Minibinder mutants against an Rv3235 family protein from Nocardiopsis

The starting design is a helical minibinder of 84 residues that lays its first two helices across a face of beta strands on the target, a Nocardiopsis protein of the Rv3235 family (possibly one domain of it). All structures and binding effects here are predictions, and none has been measured.

Target: MPRPHPPRRPSAIRHHRIQGAWSPRQVARLAQLTAEVLAGERTPVQVEPLLEPRPYSMLCRRAGAFRERTRPRVLRTWVHPQGPSVAEVAALIGCGRRRRVLAFRLARKDGMWVCTDLETDVGKS

Starting design: MSERLRANAQFLKEFALIAFGSERMIKIYKKFAKDLGFKNEKLFEKFLKYVKKYYKSSDEKEKEKIEKKIDKILEKLIKEAEAQ

On binder helix 1, F11, F15 and I18 cover a stretch of the target running from R76 and W78 across A90 to V101, while E14 pairs with target R99. On helix 2, R24 and K31 form salt bridges to acidic target residues, M25 and I28 rest on target A103, and F32, D35 and L36 gather around target W78. Each mutant is made from the working design, the best one up to that point.

1. F32R and D35E alter helix 2, where F32 lies against target W78 and A90, and D35 hydrogen-bonds to target W78 and H80. Against the starting design, the pair is predicted to leave a much poorer binder, and it is dropped. The mutant cannot be placed reliably on the target. Arginine may bring charge into a nonpolar contact, and glutamate may be too long to keep the hydrogen bonds.

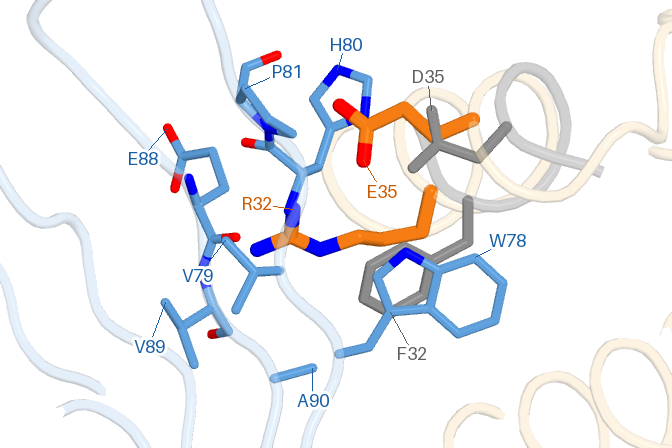
F32R and D35E laid onto the earlier pose near target W78, H80 and A90, with old side chains gray, new ones orange and target residues blue. Only one of the repeated predictions is pictured each time, with dashes for its possible hydrogen bonds; the text goes by what most predictions agree on, which may be fewer bonds.

2. N8M replaces an asparagine that hydrogen-bonds to target R76 and touches W78, and R24H replaces the arginine paired with target E88 and D117. Carrying both, the binder is predicted to be severely impaired in binding, so the starting design stays. Again no dependable pose emerges. Both mutations give up polar interactions, but their effects cannot be separated.

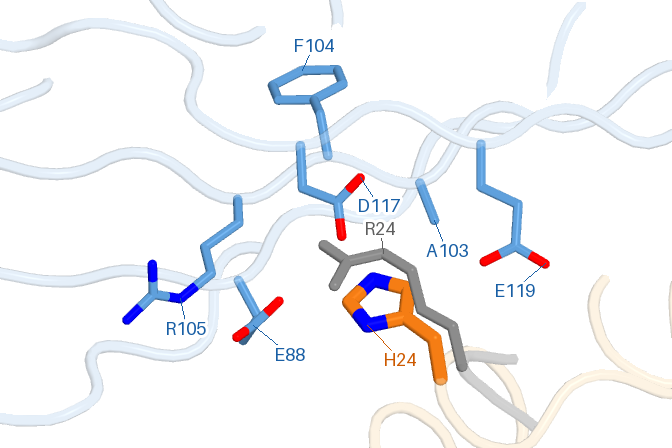
R24H beside target E88, D117 and E119.

3. K31L and F32L put leucines on helix 2. K31 touches target H80, hydrogen-bonds to Q82 and pairs with E88, while F32 meets W78 and A90. The mutant is predicted to be affinity-enhancing and becomes the working design. L31 lies against target W78, H80 and E88, and L32 keeps W78 only. Some contacts of helix 1 go, including the backbone hydrogen bond from binder A7 to target R76. Compact nonpolar packing around the tryptophan plausibly outweighs the lost polar bonds.

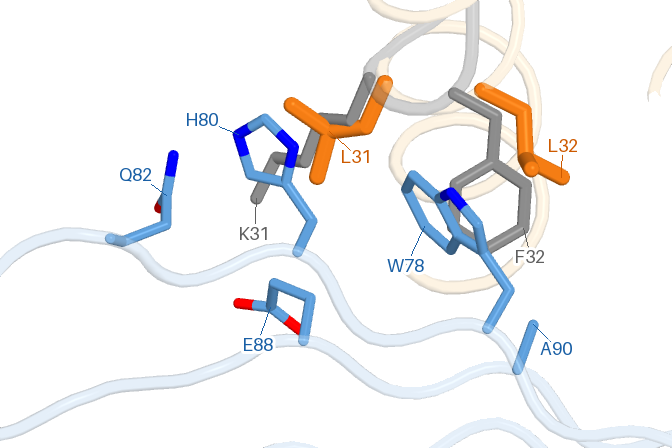
K31L and F32L with target W78, H80, Q82, E88 and A90.

4. N8R, E14Q and L32F come together. N8 hydrogen-bonds to target R76, E14 touches L92 and pairs with R99, and L32 rests on W78. Against the working design, they are predicted to leave a poorer binder and are not kept. R8 trades its hydrogen bond for contact with target W78, Q14 loses the salt bridge and only grazes L92, and F32 reaches A90 again. Arginine near target R76 may be electrostatically unfavorable, though any of the three could contribute.

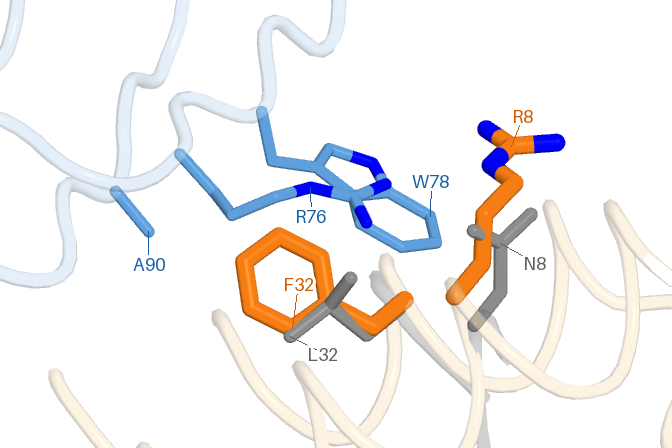
L32F and N8R with target R76, W78 and A90.

5. F11I, I18M and D35G span the interface. F11 now covers target R76, W78, A90 and L92, I18 sits among R99, R100, V101 and D121, and D35 bonds to W78 and H80. With these mutations, predicted binding is greatly impaired, and the working design stands. The pose is too uncertain to read contacts from. Losing both a broad aromatic ring and the aspartate's hydrogen bonds is a likely cause, and glycine may also loosen helix 2.

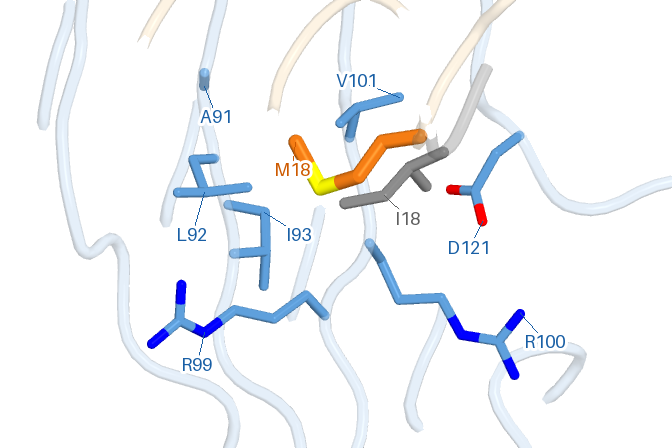
I18M laid onto the earlier pose near target R99, R100, V101 and D121.

6. I28M and L31F change neighbors on helix 2 that both touch target W78 and E88, with L31 also on H80. This mutant is predicted to be strongly affinity-lowering and is set aside. M28 moves to target E88, V89 and A90, and F31 to H80, Q82 and E88. Both leave W78, which suggests that the longer and bulkier side chains seat the helix less well.

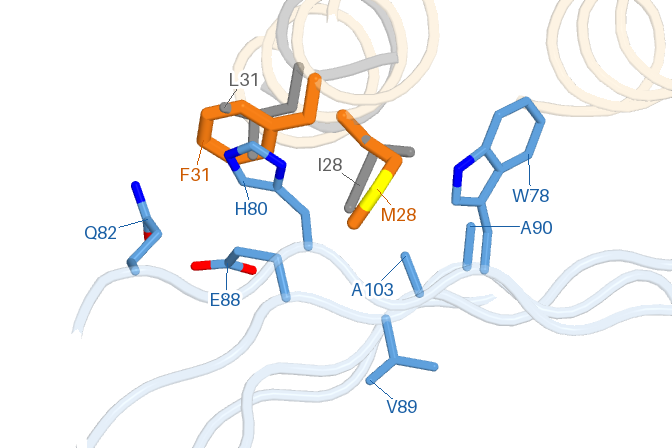
I28M and L31F among target W78, H80, Q82, E88, V89 and A90.

7. I18V shortens the side chain lying on target R99, R100, V101 and D121, and K27R swaps the basic residue paired with target E88. Against the working design, they are predicted to leave binding essentially unchanged and are not adopted. Both new residues keep the same partners, although binder E14 loses its salt bridge to target R99. Valine probably preserves enough of isoleucine's branched shape, and arginine preserves the charge.

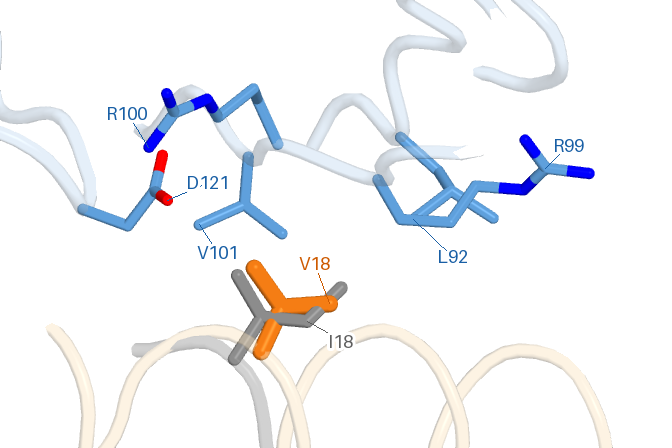
I18V with target R99, R100, V101 and D121.

8. F11L, L32V and Y55H are combined. F11 spans target R76, W78, A90 and L92, L32 touches W78, and Y55 on helix 3 has no lasting target contact. Carrying them, the binder is predicted to bind far less well than the working design, which is retained. L11 reaches only target R76 and W78, V32 touches W78 and H80, and H55 stays off the interface. The smaller residue at 11 probably leaves A90 and L92 less well covered, though the other mutations may add to the loss.

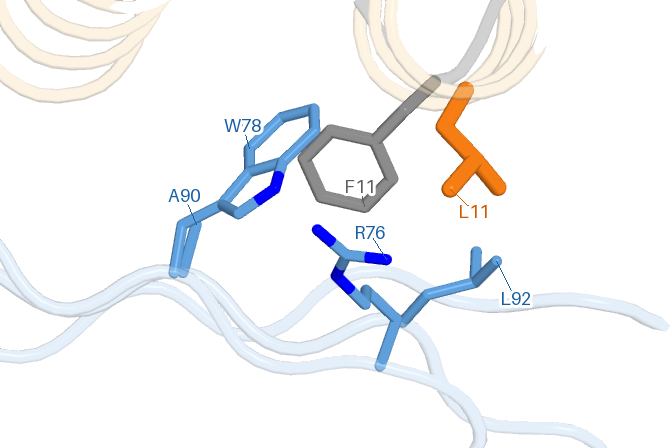
F11L with target R76, W78, A90 and L92.

9. N8G removes the side chain hydrogen-bonded to target R76, and M25F replaces a methionine lying on target A103, E119 and T120. The mutant is predicted to be affinity-enhancing and takes over as the working design. F25 keeps those partners and adds V101, while G8 only brushes R76 and W78. Binder A7 regains its backbone bond to target R76 and I28 gains A90, although S22 loses a hydrogen bond to E119. The ring may fill its site more fully, and glycine may let helix 1 approach more closely.

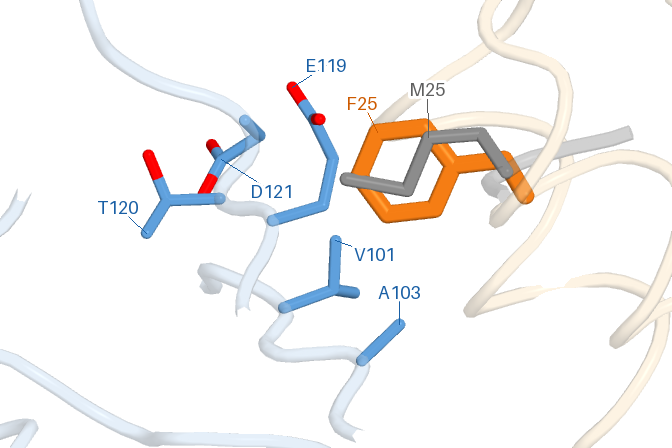
M25F with target V101, A103, E119 and T120.

10. F11M, A19I and R24H are made together. F11 covers target R76, W78, A90 and L92, A19 in the loop touches D121, and R24 pairs with E88 and D117. Against the working design, they are predicted to leave a far poorer binder and are discarded. M11 loses target A90 and L92, I19 adds K124, and H24 replaces the salt bridges with a hydrogen bond to E88. The shrunken footprint at 11 repeats that of leucine, making it a plausible contributor.

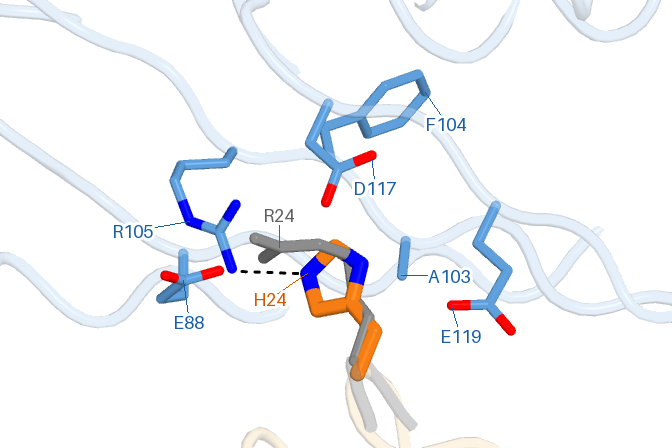
R24H with target E88, A103, F104, D117 and E119.

11. A7D, R24S and L32I change the residue whose backbone bonds to target R76, the arginine paired with E88 and D117, and the leucine on W78. Carrying these, the binder is predicted to bind about as well as the working design, which stays. D7 keeps the backbone bond, I32 keeps W78, and S24 hydrogen-bonds to target E119. The salt bridges of R24 thus appear dispensable here, so their loss alone is unlikely to explain the R24H mutants.

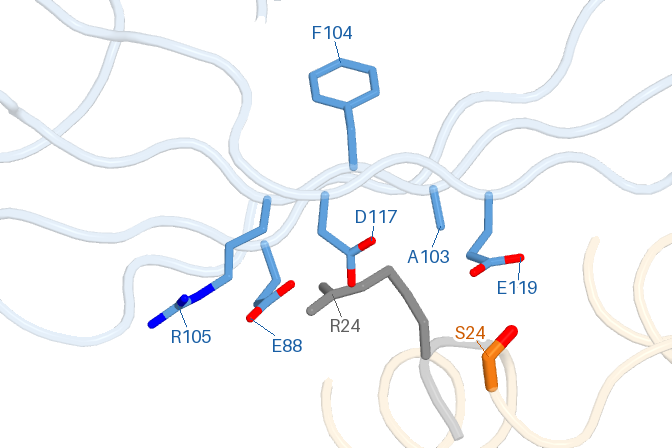
R24S with target E88, D117 and E119.

12. Q10E on helix 1 and K39E in a loop add negative charge at positions with no persistent target contact. The mutant is predicted to be affinity-preserving and is not carried forward. Neither glutamate finds a steady partner, which probably explains the lack of effect.

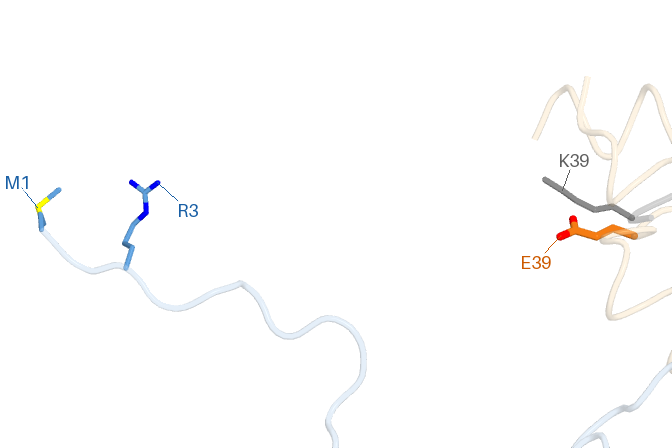
K39E with target M1 and R3.

13. A19G removes the methyl group touching target D121, while I26T on helix 2 and E45K on helix 3 change residues without steady target contacts. Against the working design, the three are predicted to leave a better binder, and all are kept. G19 only skims target V101 and D121, and T26 and K45 remain off the interface. The contacts do not explain the gain, though glycine might ease the turn between the helices.

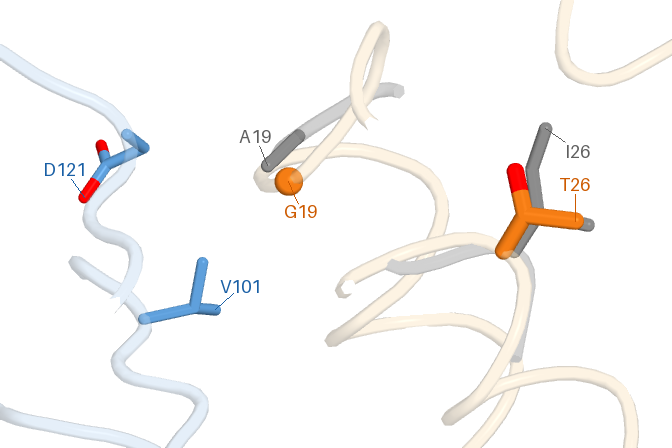
A19G and I26T near target V101 and D121.

14. L12I and F15M alter helix 1, where L12 has no steady target contact and F15 lies on target A90, V101 and L102. With the pair, predicted binding is heavily impaired, and the working design holds. I12 still has no partner, and M15 keeps A90 and V101 but loses L102. A flexible methionine probably fills this nonpolar site less well than a ring, although isoleucine could also disturb the helix.

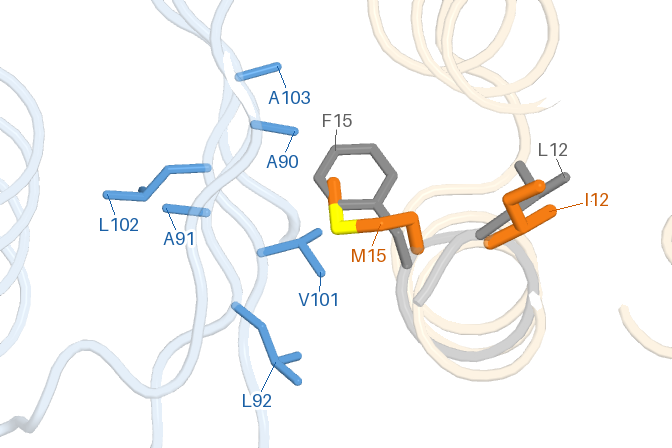
F15M and L12I with target A90, V101 and L102.

15. G19W, S22Y and D35Y introduce large aromatics. G19 skims target V101 and D121, S22 touches E119, and D35 bonds to W78 and H80. The mutant is predicted to be sharply affinity-lowering and is not kept. No trustworthy pose is found. The rings may crowd the loop against the target, and tyrosine is unlikely to reproduce the aspartate's hydrogen bonds.

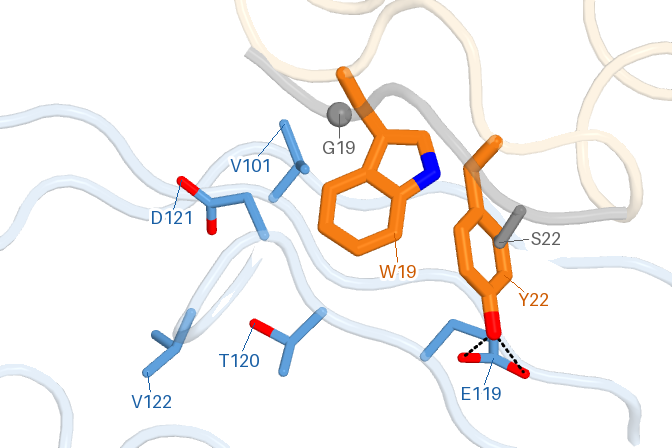
G19W and S22Y laid out with target V101, E119, T120 and D121.

16. I18M and I28F replace isoleucines, the first on target R99, R100, V101 and D121, the second on E88, A90 and A103. Against the working design, they are predicted to leave a much poorer binder and are dropped. M18 retains only R99 and V101, F28 shifts to W78, V89 and A90, and binder K27 loses its salt bridge to target E88. Both sites seem to suit compact branched side chains, though neither mutation is tested alone.

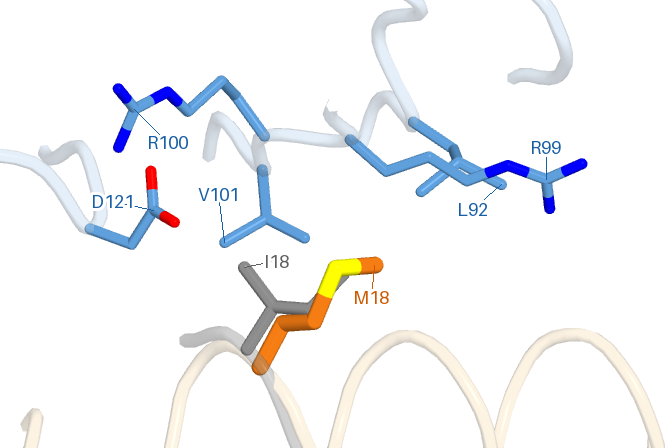
I18M with target R99, R100, V101 and D121.

The best design overall is mutant 13, which carries N8G, A19G, M25F, I26T, K31L, F32L and E45K. It is predicted to bind far better than the start, with a confidently modelled interface.

Final design: MSERLRAGAQFLKEFALIGFGSERFTKIYKLLAKDLGFKNEKLFKKFLKYVKKYYKSSDEKEKEKIEKKIDKILEKLIKEAEAQ

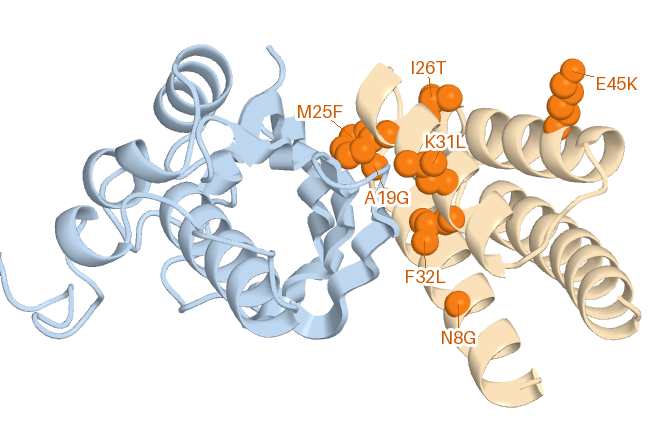
The final complex, with the target pale blue, the binder pale orange and side chains that differ from the start shown as orange spheres.

The predictions favor a binder that covers the target's strands from W78 across A90 and L92 to V101 and A103 with closely fitted nonpolar side chains. Since mutations always come in groups, each preference is an inference. Phenylalanine is favored at binder positions 11, 15 and 25, isoleucine or valine at 18, isoleucine at 28, leucine at 31, and leucine or isoleucine at 32.

Among polar contacts, the predictions most consistently favor binder D35 bonded to target W78 and H80, as every mutant replacing it loses a reliable pose. Binder E14, R24 and K27 meet opposite charges on the target, but the salt bridges at 14 and 24 can each disappear in a mutant with little predicted cost. Glycine is favored at binder positions 8 and 19. The changes to avoid are smaller or more flexible residues at 11 and 15, methionine at 18, extra length or bulk at 28, a ring at 31, charge at 32, and large side chains in the loop between the first two helices.